# Side-chain changes in a minibinder against bacterial holo-[acyl-carrier-protein] synthase

Target synthase: MPIGLGVDIITISRMRDVLETGGKVFMDKVFTPWEQQRAETHPDRVAYLAMTFAAKEAIFKTFGIGWETGVQFKEIEVRDGEHGEPIPVLTGRFAELASGRDVSRVLLSLSYDGDYAVAVATLSK

Starting binder, 64 residues: GYTLHFMFDDIVKVEEGTEAEVRASGERLRAEALRELAAGRGGSPESLKIYIFDDDTDEVSFLH

The target site combined a nonpolar helical surface (Val18, Val25, Phe26, Phe53, Phe73), a loop around Gly70 and Val71, and charged residues including Asp8, Arg14, Lys29, Glu57 and Lys74. All structures and binding changes here were computed predictions, not measurements.

Each variant was built on the current lead, initially the starting binder, and compared with it. Mutations always refer to the binder.

## The binder's strands and connecting loops

The first variant was p.Phe53Tyr + p.Asp58Gln. Binder Phe53 had packed against target Lys29 and Phe73, while Asp58 formed salt bridges with target Lys29 and Lys74 and touched Gln72. Predicted affinity fell sharply. No reliable binding arrangement emerged, though removing an acid from beside these lysines was a plausible cause.

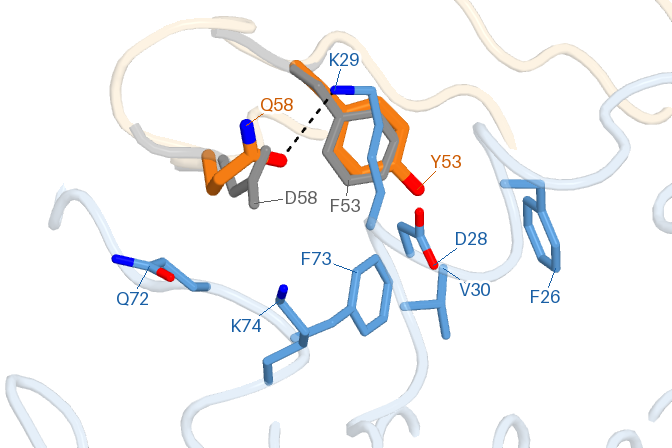
Binder p.Phe53Tyr + p.Asp58Gln near target Lys29, Phe73 and Lys74, with old side chains gray, new ones orange and target residues blue. Only one of the repeated predictions is pictured each time, with dashes for its possible hydrogen bonds; the text counts only contacts that most of the models share.

In p.Val14Tyr + p.Phe53Tyr, the same tyrosine accompanied a change at binder Val14, which had rested on target Thr21. The ranking hardly moved. Tyr14 additionally reached target Gly22 and Phe26, while binder Met7 lost Phe26. Tyr53 kept the phenylalanine's contacts, pointing suspicion for the previous drop toward Gln58.

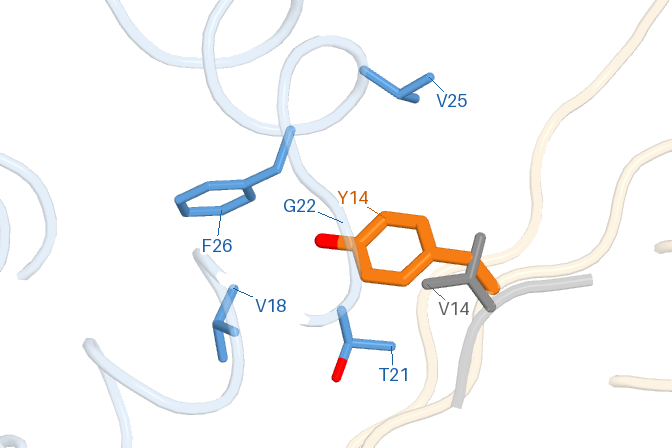
Binder p.Val14Tyr beside target Thr21, Gly22 and Phe26.

Next came p.Glu46Val + p.Tyr51Trp. Binder Glu46 had paired with target Lys61 near the like-charged Asp8; Tyr51 had packed on target Phe53, Glu57 and Phe73 and hydrogen-bonded to Glu57. This variant ranked far lower. Val46 only grazed target Ile9, and Trp51 gained target Phe26 but lost Glu57. The binder shifted, suggesting that the larger ring fitted poorly.

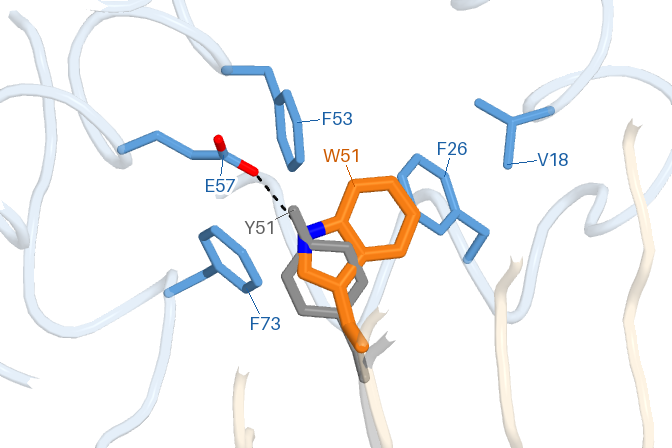
Binder p.Tyr51Trp among target Phe26, Phe53, Glu57 and Phe73.

Before p.Ser47Asp + p.Glu59Val, binder Ser47 made a backbone hydrogen bond to target Arg14, and Glu59 lay against target Gly70. Predicted affinity stayed about level. Both contacts survived, and Asp47 added a salt bridge to Arg14, perhaps too exposed to water to contribute much.

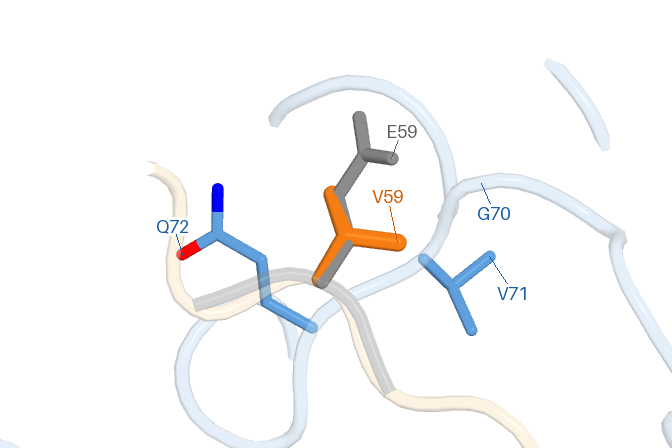
Binder p.Glu59Val beside target Gly70, Val71 and Gln72.

The variant p.Glu46Met + p.Glu59Asp revisited the binder glutamates that met target Lys61 and Gly70. It ranked lower. Asp59 stayed on Gly70 and added a hydrogen bond to target Gln72, but Met46 merely brushed target Ile9. Losing the Lys61 salt bridge may have outweighed the new bond.

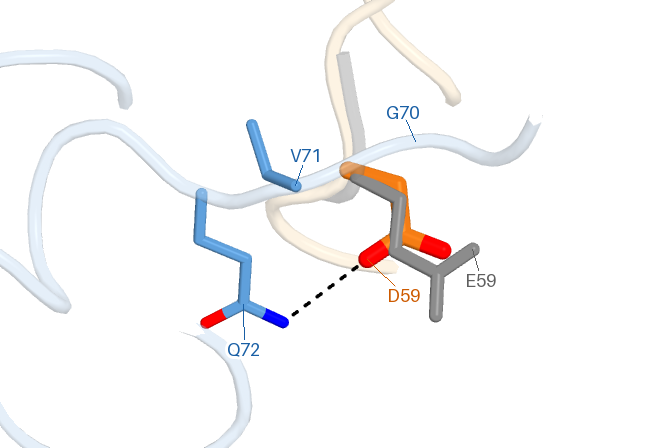
Binder p.Glu59Asp with target Gly70, Val71 and Gln72.

With p.Asp54Leu + p.Val60Gln, the binder exchanged an aspartate that scarcely reached target Lys29 and a valine that packed on target Val71 and Phe73, its backbone hydrogen-bonded to Val71's. Predicted affinity fell steeply. The complex could not be placed confidently, but a polar amide would probably suit the valine's nonpolar surroundings badly.

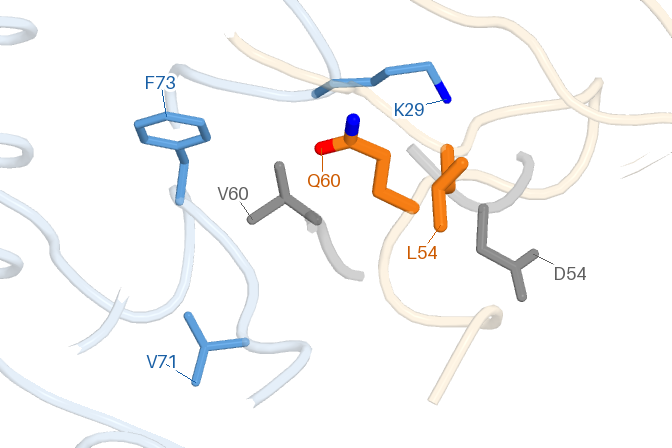
Binder p.Asp54Leu + p.Val60Gln, overlaid on the earlier design's pose, near target Lys29, Val71 and Phe73.

In p.Ser47Asp + p.Tyr51Val, the serine bonded to target Arg14 changed along with the tyrosine spanning target Phe53, Glu57 and Phe73. The result ranked much lower. Asp47 again paired with Arg14, whereas Val51 retained only Phe73. Since Asp47 had been tolerated earlier, losing the tyrosine's ring and hydroxyl was the likelier cause.

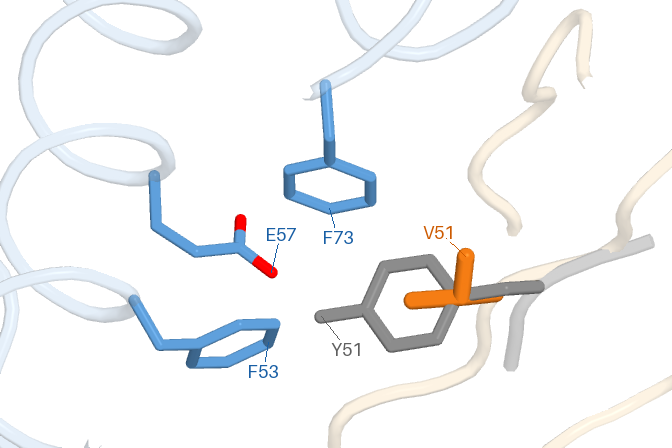
Binder p.Tyr51Val facing target Phe53, Glu57 and Phe73.

The pair p.Phe53Ile + p.Glu59Ile replaced the binder's ring against target Lys29 and Phe73 and its glutamate on target Gly70. A large fall in predicted affinity followed. There was no trustworthy pose to inspect. Position 59 had accepted the similarly branched valine, so the missing aromatic ring at 53 seemed more suspect.

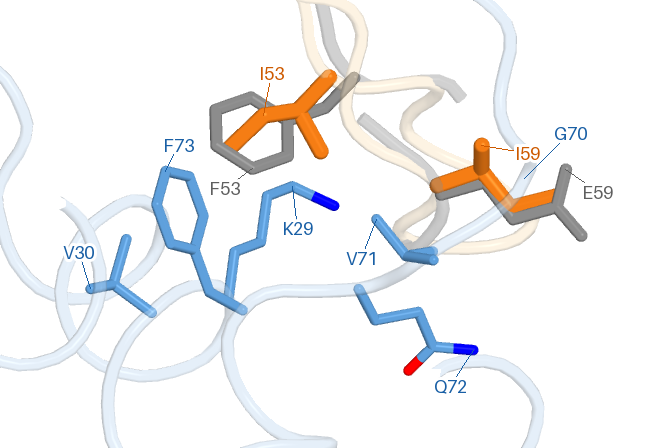
Binder p.Phe53Ile + p.Glu59Ile near target Lys29, Gly70 and Phe73.

## The target's helical face and neighboring pockets

For p.His5Phe + p.Lys13Val, binder His5 had packed on target Phe26, while Lys13 had no persistent target contact. Predicted affinity rose, and this became the current lead. Phe5 covered target Val25 as well as Phe26, and Val13 remained without a steady partner. A more hydrophobic ring on this nonpolar patch probably helped, although the mutations were never separated.

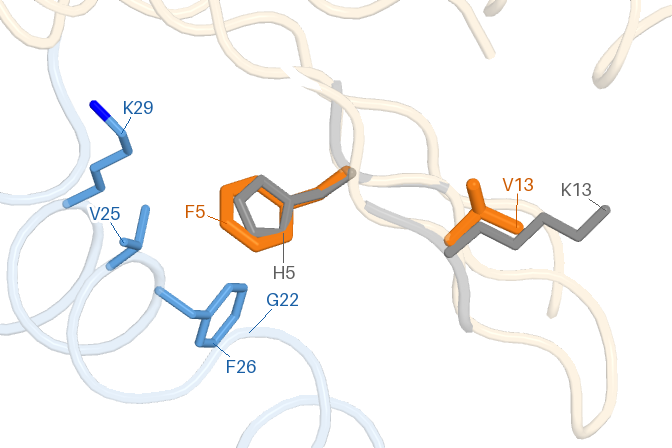
Binder p.His5Phe + p.Lys13Val, with target Val25, Phe26 and Lys29.

On that background, p.Lys49Tyr + p.Val60Trp changed the binder lysine salt-bridged to target Asp8 and the valine against target Val71 and Phe73. It ranked far lower. Tyr49 hydrogen-bonded to target Asp8 and the Ile9 backbone and packed widely, but carried no charge. Trp60 kept the backbone bond while trading Val71 packing for target Phe60. Either the lost charge or the added bulk could have been responsible.

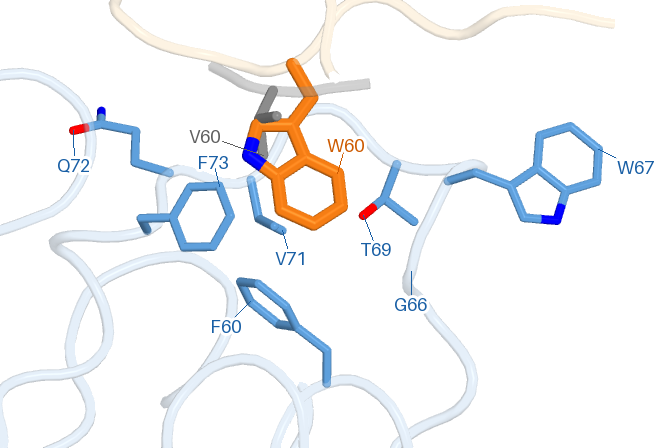
Binder p.Val60Trp among target Phe60, Val71 and Phe73.

The variant p.Val14Leu + p.Ser47Asn altered the binder residues touching target Thr21 and Arg14, respectively. Predicted affinity was essentially unchanged. Leu14 moved onto target Gly22 and Val25, while Asn47 lost the backbone bond and only skimmed Arg14. Both positions appeared fairly permissive.

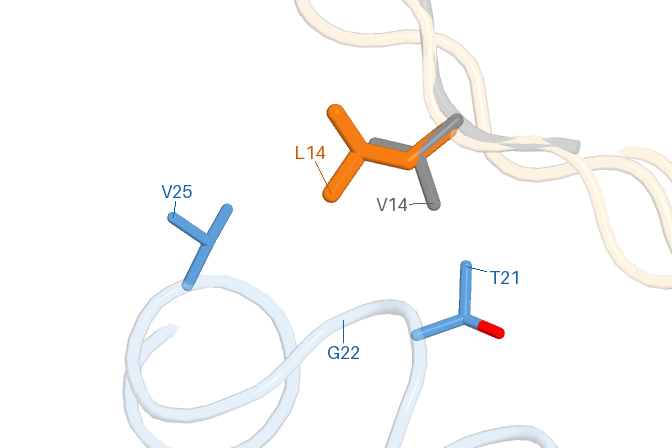
Binder p.Val14Leu beside target Thr21, Gly22 and Val25.

Then came p.Met7Leu + p.Phe53Met. In the current lead, binder Met7 packed on target Val18 and Phe26, and binder Phe53 on target Lys29 and Phe73. The ranking went down. Leu7 touched target Arg14 and Val18 but missed Phe26; Met53 kept the same partners. Leucine's shorter reach or the loss of a flat ring might have explained it.

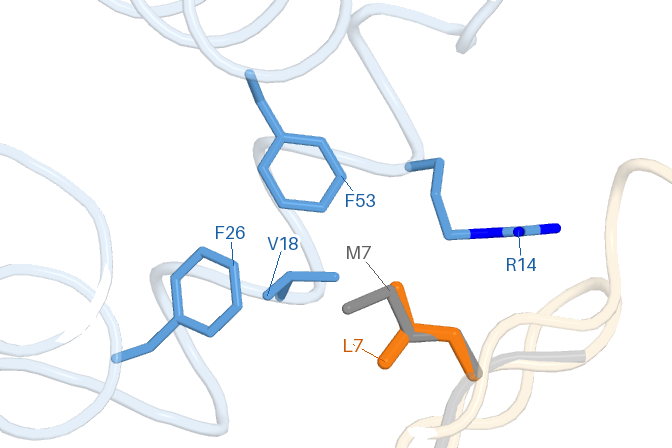
Binder p.Met7Leu near target Arg14, Val18 and Phe26.

In p.Met7Lys + p.Asp9Ala, that methionine changed together with binder Asp9, which made a backbone hydrogen bond to target Arg14. Predicted affinity fell a long way. Ala9 preserved the bond, but Lys7 left the target's Val18 and Phe26 and lay against Arg14. Repulsion and lost nonpolar packing were likely costs, possibly compounded by removing the nearby acid.

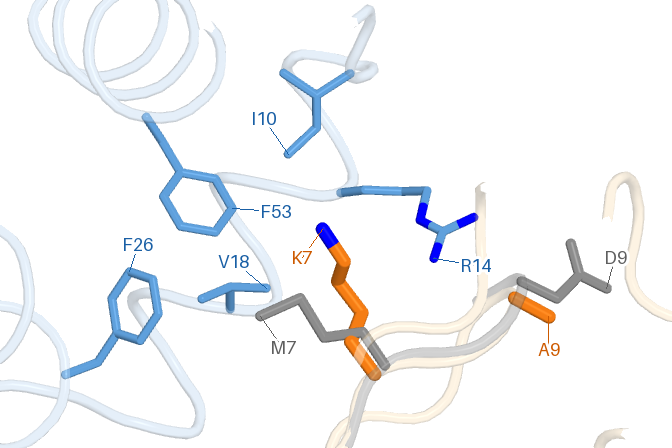
Binder p.Met7Lys + p.Asp9Ala around target Arg14, Val18 and Phe26.

## The charged borders of the site

The combination p.Lys49Met + p.Phe53Tyr replaced the binder's salt-bridge partner for target Asp8 and its ring on target Lys29 and Phe73. It ranked much lower. No dependable complex was predicted. Tyr53 had been accommodated once before, which suggested that the positive charge at 49 mattered.

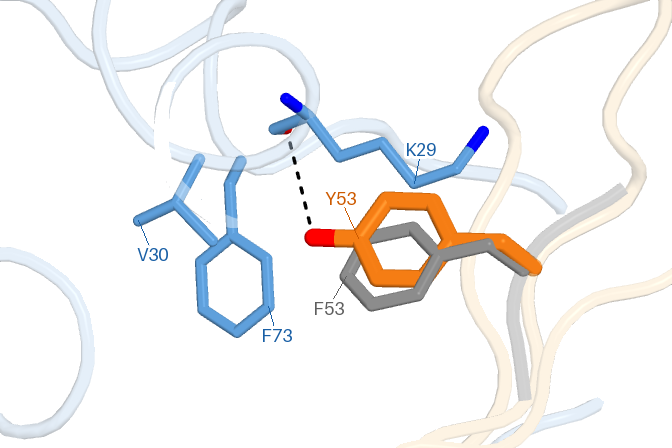
Binder p.Phe53Tyr near target Lys29, Val30 and Phe73.

With p.Ile11Glu + p.Lys49Arg, the mutations fell on binder Ile11, which had no steady target contact, and again on the lysine paired with target Asp8. This variant ranked higher and became the current lead. Glu11 also lacked a steady partner. Arg49 bridged target Asp8 and Glu57, hydrogen-bonded to the Ile9 backbone and packed on Ile10. Its broad guanidinium group probably supplied the gain despite nearby target Arg14, though a contribution from Glu11 could not be excluded.

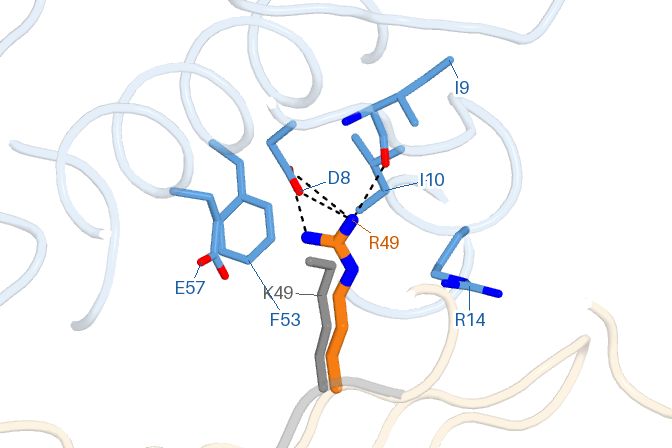
Binder p.Lys49Arg among target Asp8, Ile9, Ile10, Arg14 and Glu57.

In p.Thr3Gln + p.Asp58Trp, binder Thr3 had only grazed target Val25 and Lys29, while Asp58 paired with target Lys29 and Lys74. Predicted affinity fell heavily. Gln3 remained marginal. Trp58 packed on target Asp28, Lys29, Gln72 and Lys74 without the salt bridges, and binder Arg49 lost its pairing with target Glu57. As the earlier glutamine had suggested, position 58 seemed to need its negative charge.

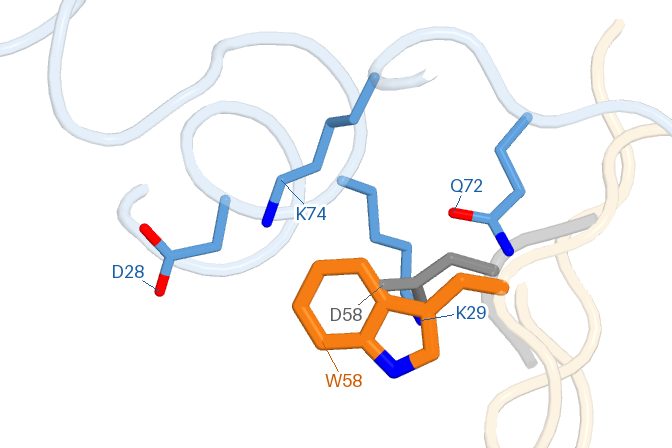
Binder p.Asp58Trp against target Asp28, Lys29, Gln72 and Lys74.

## The whole interface

The best design carried p.His5Phe + p.Ile11Glu + p.Lys13Val + p.Lys49Arg. It ranked far higher than the starting binder, with a confidently predicted interface.

Final binder: GYTLFFMFDDEVVVEEGTEAEVRASGERLRAEALRELAAGRGGSPESLRIYIFDDDTDEVSFLH

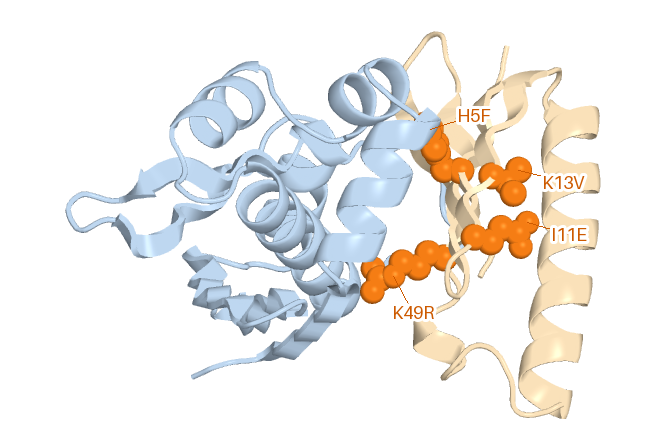
The final complex, with the target pale blue, the binder pale orange and side chains differing from the start shown as orange spheres.

Because mutations came in pairs, the preferences at individual positions remain inferences. The predictions favor a nonpolar center: binder Phe5 and Met7 over the target's Val18, Val25 and Phe26, an aromatic ring at binder 53 against target Lys29 and Phe73, and compact Val60 beside target Val71. Binder Tyr51 appears to supply both the right ring size and a hydroxyl for target Glu57. Binder Val12 and Phe62 extended the packing but were never varied.

Around that center, the predictions favor complementary charges: a positive residue at binder 49, preferably arginine, for target Asp8 and Glu57, and aspartate at binder 58 for target Lys29 and Lys74. Binder Glu46 may also be worth keeping, while positions 14, 47 and 59 allowed some variety.

They disfavor neutral residues at binder 49 or 58, lysine at 7 beside target Arg14, non-aromatic residues at 51 or 53, tryptophan at 51, and polar or oversized side chains at 60.